The starting design is a 64-residue minibinder with two helices, modelled against the PIN-family toxin component of a bacterial toxin-antitoxin system.

Target: MKIVIDTNIWISYLLGSLLQDIDKKLILKEIKVVVSDEMLKELSEVSGRPKFKNIFTAKRIKELFSLLDSYAIVVLPSEKVDVCRDKKDNFLLEVALEGEADYLITGDEDILVLGSFHNTKIIRPKDFEAMLK

Starting binder: RRRRRRRRRRRWARALARFALSYANRYGPEIEAYENGRGYGLTDEDVRIVREMRDFALRTLRSQ

Backbone model:
Amino acid sequence: MKIVIDTNIWISYLLGSLLQDIDKKLILKEIKVVVSDEMLKELSEVSGRPKFKNIFTAKRIKELFSLLDSYAIVVLPSEKVDVCRDKKDNFLLEVALEGEADYLITGDEDILVLGSFHNTKIIRPKDFEAMLK
Amino acid sequence: RRRRRRRRRRRWARALARFALSYANRYGPEIEAYENGRGYGLTDEDVRIVREMRDFALRTLRSQ
């Protein structure tokens, strides 16, 4: 099973509120997460907002780095997608397409309204957590 | 193939390095205070990890 996780869901992961079992699933190779360098750039920008100063410990950030660097599938999207109004949303779909992801995990209604994109199903984080049980 | 994978991994490593540098730079004043013996909300472990992240970032970004 290959997945793409929206940047905001990674923030929720860092906060301890969602997907707390994902690290075990990745280490055991039960799930594969697809990422790109541009997604990491966005994660850096979002997590660097003033409201998060002193919220994410250095240890927590280093743990996420190690997890992604050791177990993530890194892709460079080759096809442009223009189905959503927001370029950021289209970029998530481009990553999912390039990585042949089975699921795209997001809370963004503009993406969720699509239901699916090619062979990728678009689902909410809570629904994905329920699938893992 | 392998050449494509190496290019993706190099771009990824540089993205991690930029994130690490951005994170470490946010704590520049706190690190300086810690180094001057004033303490500033960071533990010894936090300071060590932030320094490690900065050093990793500088090595990686300079290697190109």

Helix 1 does most of the touching. Its R8 and W12 sit by the target strands carrying V35 and V74, its middle crosses target L40 and F65, and its far end reaches the target loop around K53 and F56. Helix 2 leans on target A58, K59, K62 and F65.

Every structure and outcome here is computed, and none is measured. Each mutant is made from the reference, the best design so far, and replacements are always in the binder.

## Mutant 1

In L16→E/Y23→L/E45→R, the original L16 packs against target L40, F65 and D69. Y23 rests on target A58 and I61 and hydrogen-bonds to the F56 and A58 backbone, while E45 grazes target K59. The change seems to hurt predicted binding badly, leaving no reliable pose. Charge repulsion may contribute, since E16 would face target D69 and R45 target K59.

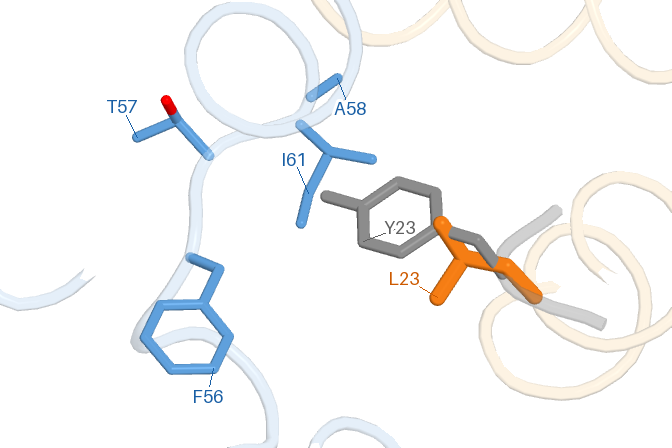
Y23→L overlaid on the reference pose by target F56, A58 and I61, with the old side chain gray, the new orange and target residues blue. Throughout, dashed lines are the polar contacts of just the one model drawn; only those that persist from model to model count as bonds in the text.

## Mutant 2

Next is R8→Q/A20→K/R26→P/Y27→P. R8 lies along target V74 to L76, A20 touches target F65, and R26 and Y27 hydrogen-bond to the target backbone at S47 and N54. What this does, basically, is sharply reduce predicted binding. The model cannot place the binder with confidence, plausibly because consecutive prolines break helix 1.

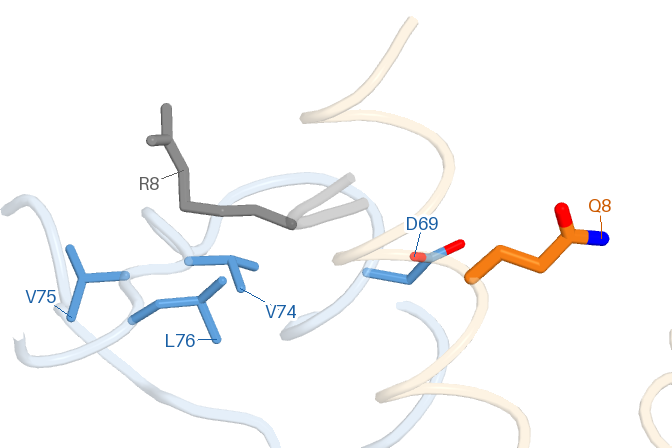
R8→Q overlaid on the reference pose, near target V74, V75 and L76.

## Mutant 3

R11→W/R26→N/Y27→E/E30→K alters the salt bridges from R11 to target D37 and E30 to target K53, along with the backbone-binding R26 and Y27. It behaves as a compromised binder in the prediction. All the new side chains merely brush the target, and R8 slips off target V75. Losing polar anchors at both ends of the helix is the likely cost.

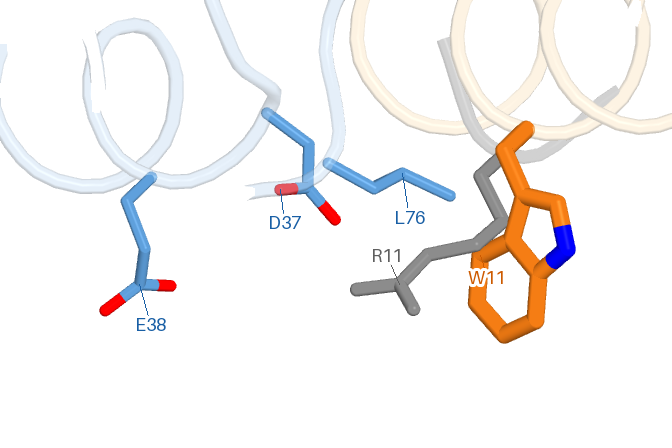
R11→W beside target D37, E38 and L76.

## Mutant 4

In A15→L/L16→I/R26→Q/E52→M, A15 starts against target D37 and L40, and L16 against L40, F65 and D69. R26 binds the target S47 backbone, and E52 pairs with target K62. Put simply, the binder is predicted to stick far less tightly, with no convincing pose. Leucine may be too large for the alanine's space, though methionine also forfeits a salt bridge.

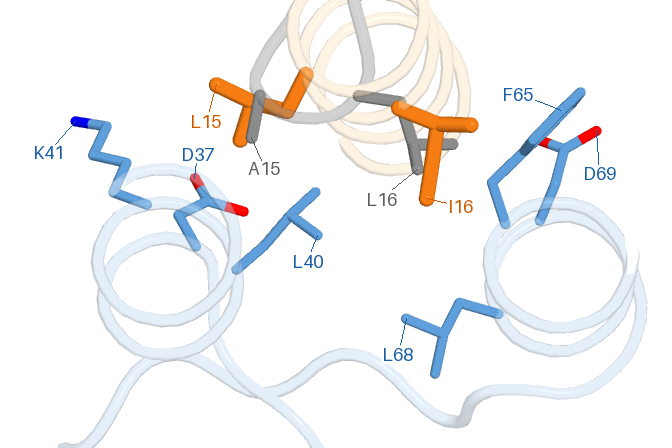
L16→I and A15→L near target D37, L40, F65 and D69.

## Mutant 5

With R8→L/A20→W/S22→N/I49→L, the contacts in question are R8 on the target V74 backbone, A20 on target F65, S22 faintly on target S44, and I49 on target A58, K59 and K62. Predicted affinity falls.

L8 keeps the packing but cannot hydrogen-bond through its side chain, while N22 and L49 change little. W20 spreads over target I61, K62 and F65. Its bulk may shift the helices, since F19 leaves target L40 and L43 for I61 and E52 loses its salt bridge.

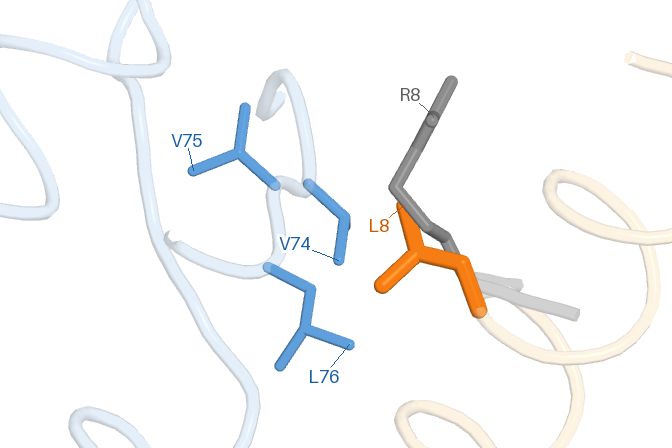
R8→L against target V74, V75 and L76.

## Mutant 6

R9→I/W12→H/A20→Y/E30→Q involves R9's salt bridge to target D69, A20's contact with target F65 and E30's pairing with target K53. W12 covers target V35, L40, L68 and V74 and hydrogen-bonds to D69. This mutant is predicted to be much the weaker binder, and its placement is uncertain. Histidine probably underfills the tryptophan's site, and both salt bridges are given up too.

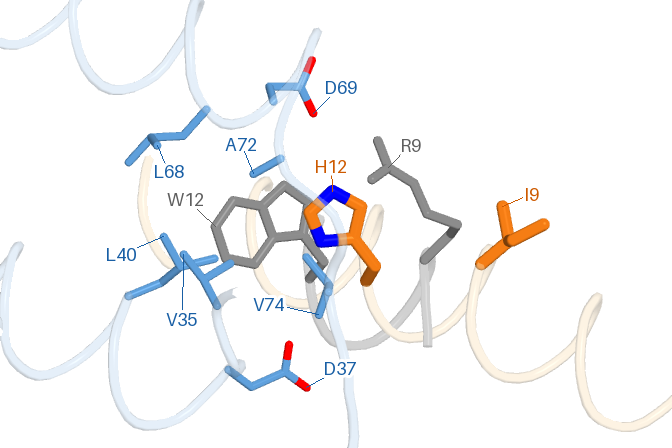
W12→H and R9→I near target V35, L40, L68, D69 and V74.

## Mutant 7

In L16→P/F19→M/E30→D, L16 and F19 start on the target's L40 and F65 patch, and E30 reaches target K53. The change seems to do severe harm to predicted binding, and no trustworthy pose emerges. Proline is the obvious suspect, as it would interrupt helix 1 at the centre of the interface.

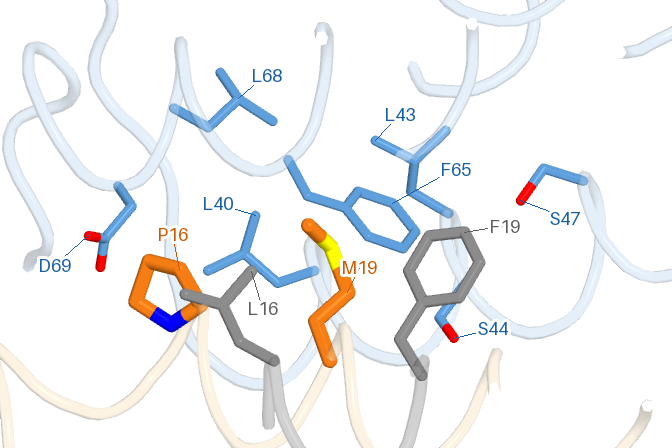
F19→M and L16→P by target L40, L43, F65 and D69.

## Mutant 8

L16→K/A20→L/Y23→F/E32→D changes L16, beside target L40, F65 and D69, and A20, on target F65. Y23 hydrogen-bonds to the target F56 and A58 backbone, and E32 has no steady partner. The effect is to boost predicted binding, and this mutant becomes the reference.

K16 still packs on target F65 and adds a salt bridge to D69. Lysine suits a spot where a hydrophobic patch meets an acid, being a hydrocarbon stem with a charged tip. L20 stays on target F65, and F23 trades its hydrogen bonds for packing on target F56, A58 and I61. Nearby, binder F19 moves from target L40 to I61, and binder Y27 switches its backbone bond from N54 to F56. The credit cannot be divided among the replacements.

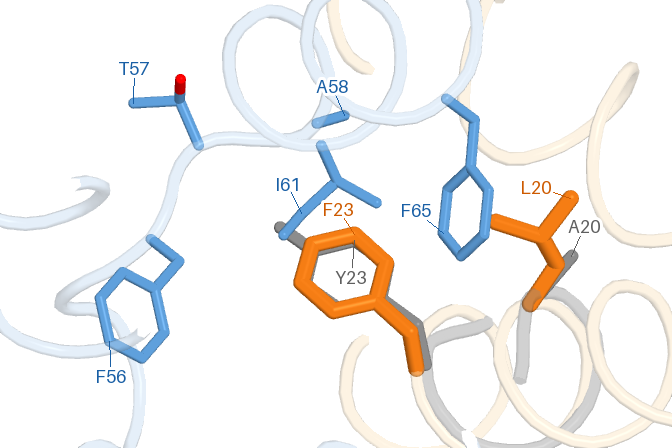
Y23→F and A20→L against target F56, A58, I61 and F65.

## Mutant 9

In R8→Q/R26→E/M53→V, R8 binds the target V74 backbone, R26 packs on target G48, and M53 lies on target A58, I61 and K62. The mutant behaves as a badly compromised binder in the model. Q8 preserves the arginine's contacts, and E26 makes only a backbone hydrogen bond to target K53. V53 loses steady contact and I49 leaves target K62, suggesting that valine is too short to keep helix 2 engaged.

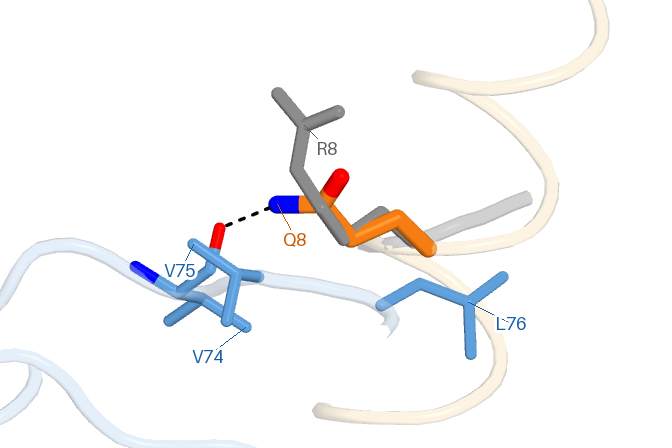
R8→Q alongside target V74, V75 and L76.

## Mutant 10

W12→Y/Y27→E/V50→I/M53→F takes in W12, which hydrogen-bonds to target D69, and Y27, which does so to the target F56 backbone. V50 grazes target A58, and M53 packs on A58, I61 and K62. The binder is expected to stick less tightly. I50 now packs on target A58 and F53 keeps the methionine's partners. However, Y12 loses target L68 and D69, and E27 only skims the loop, so these two seem the likelier causes.

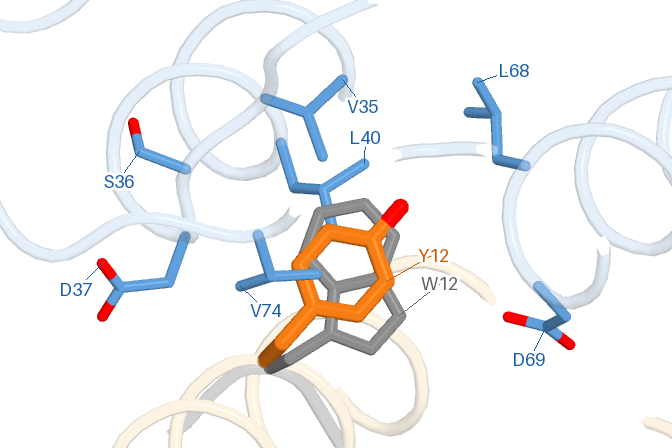
W12→Y among target V35, L40, L68, D69 and V74.

## Mutant 11

In F23→D/R48→T/I49→S, F23 sits on target F56, A58 and I61, R48 is near the like-charged target K62, and I49 packs on target A58, K59 and K62. Predicted affinity drops steeply, with no dependable pose. Small polar groups in place of two packed hydrophobic ones probably outweigh any relief of repulsion.

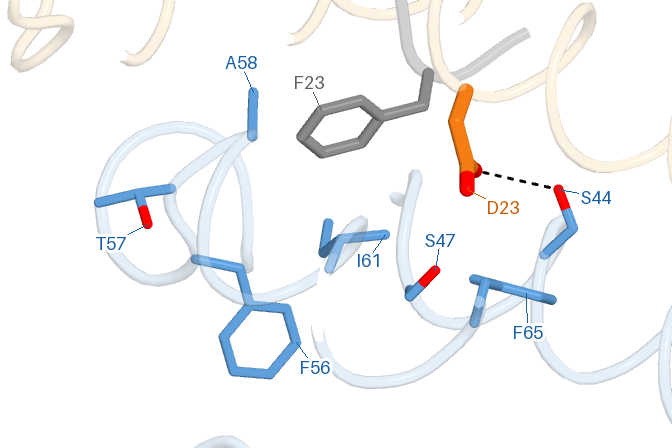
F23→D near target F56, A58 and I61.

## Mutant 12

W12→F/D46→T/I49→M revisits W12, with its hydrogen bond to target D69, and I49, on target A58, K59 and K62. D46 only brushes target A58. This is a far weaker binder than the reference by prediction. F12 retains the packing but has no donor for target D69, M49 loses target K62, and T46 stays marginal. The indole NH may matter, though such modest contact changes hardly explain so large a fall.

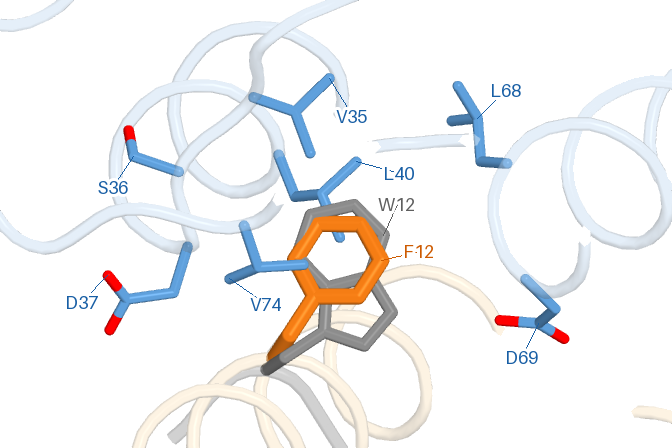
W12→F among target V35, L40, L68, D69 and V74.

## Mutant 13

In R18→E/F19→W/L20→A/Y34→F, F19 packs on target L43, S44, I61 and F65, and L20 on F65. R18 and Y34 have no steady contact. The change seems to hurt predicted binding.

W19 reaches further, to target L40 and L64, and R11 gains a salt bridge to target E38. But A20 loses contact, R8 loses its backbone hydrogen bond, and W12 and F23 leave target L68 and F56. The larger ring may be unseating its neighbours.

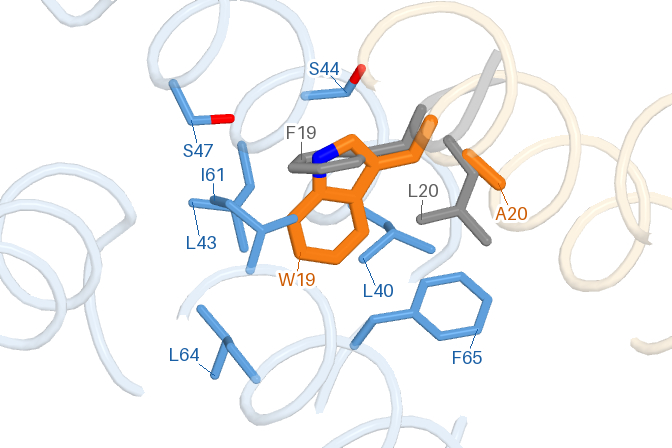
F19→W and L20→A by target L40, L43, I61, L64 and F65.

## Mutant 14

R2→P/E35→D/G41→A changes two positions in helix 1 and one in the connecting loop, none in steady contact with the target. What it does is raise predicted binding, so it becomes the reference. The new residues make no steady contact either, and the interface offers no explanation. Proline is tolerated in a helix's first turn and alanine stiffens a loop, so a better-ordered binder is one guess.

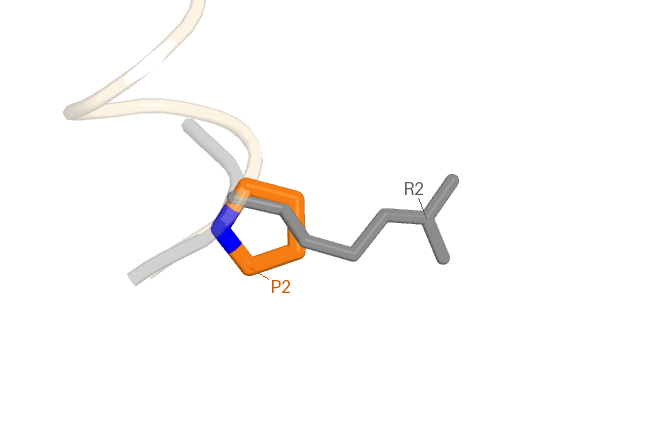
R2→P, with no target residue close enough to draw.

## Mutant 15

In K16→F/F19→W/R26→E, K16 pairs with target D69, F19 packs between target L43 and F65, and R26 binds the target S47 backbone. The mutant comes out as a severely compromised binder in the prediction, without a credible pose. The salt bridge is sacrificed, and two enlarged side chains may crowd target F65.

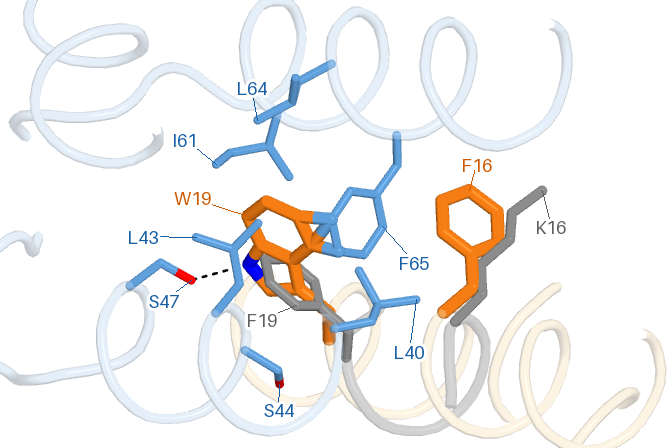
F19→W and K16→F near target L40, L43, I61 and F65.

## Mutant 16

R7→Y/F19→I/F23→M/E30→R alters R7, which grazes target L76, the F19 and F23 rings that share target I61, and E30, paired with target K53. The binder is predicted to hold on much less tightly, and the model settles on no pose. Aliphatic chains may not reproduce the rings' broad packing, and R30 would face a like charge.

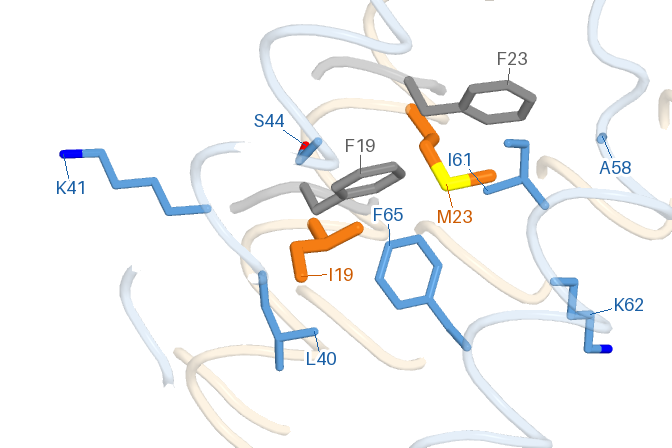
F19→I and F23→M by target S44, A58, I61 and F65.

## Mutant 17

In R4→P/Y27→E/E30→D/M53→F, R4 and Y27 hydrogen-bond to the target backbone at L76 and F56. E30 pairs with target K53, and M53 packs on target A58, I61 and K62. Predicted affinity falls sharply, and the pose is unresolved. F53 kept its contacts in mutant 10, so weakened polar anchors at both ends of helix 1 may matter more.

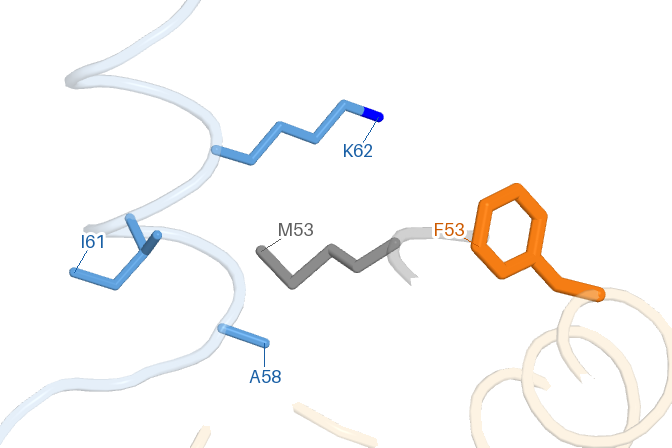
M53→F overlaid on the reference pose, by target A58, I61 and K62.

## What the target wants

The best design is mutant 14, which carries L16→K/A20→L/Y23→F/E32→D and R2→P/E35→D/G41→A. It is predicted to bind far better than the start, with a confidently modelled interface.

Final binder: RPRRRRRRRRRWARAKARFLLSFANRYGPEIDAYDNGRGYALTDEDVRIVREMRDFALRTLRSQ

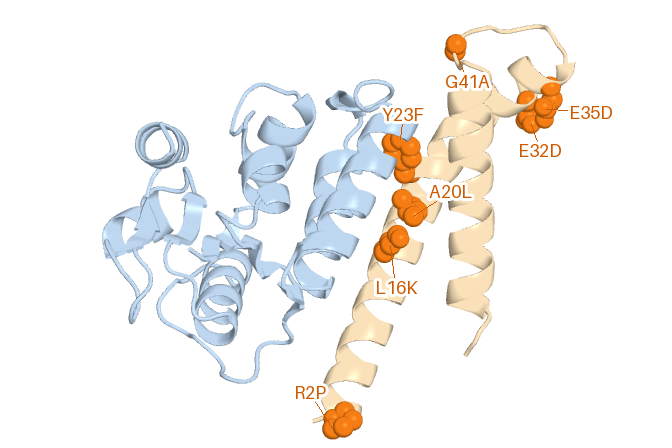
The final complex, with the target pale blue, the binder pale orange and side chains that differ from the start as orange spheres.

No replacement is tested alone, so these preferences are inferences. The predictions favor a hydrophobic stripe on helix 1: tryptophan at 12, which both packs and bonds to target D69, a small residue at 15, and phenylalanines at 19 and 23 around target I61. Leucine at 20 covers target F65, and lysine at 16 spans F65 and D69.

Around that core, they favor R4, R8, R26 and Y27 for hydrogen bonds to the target backbone, with R11, E30 and E52 opposite target D37, K53 and K62. On helix 2, I49 and M53 supply hydrophobic side chains long enough to reach target A58 and K62.

They disfavor prolines within the binding stretch of helix 1, smaller rings at 12, extra bulk at 19, large aromatics at 20, small polar residues at 23 and 49, and swaps that break the salt bridges.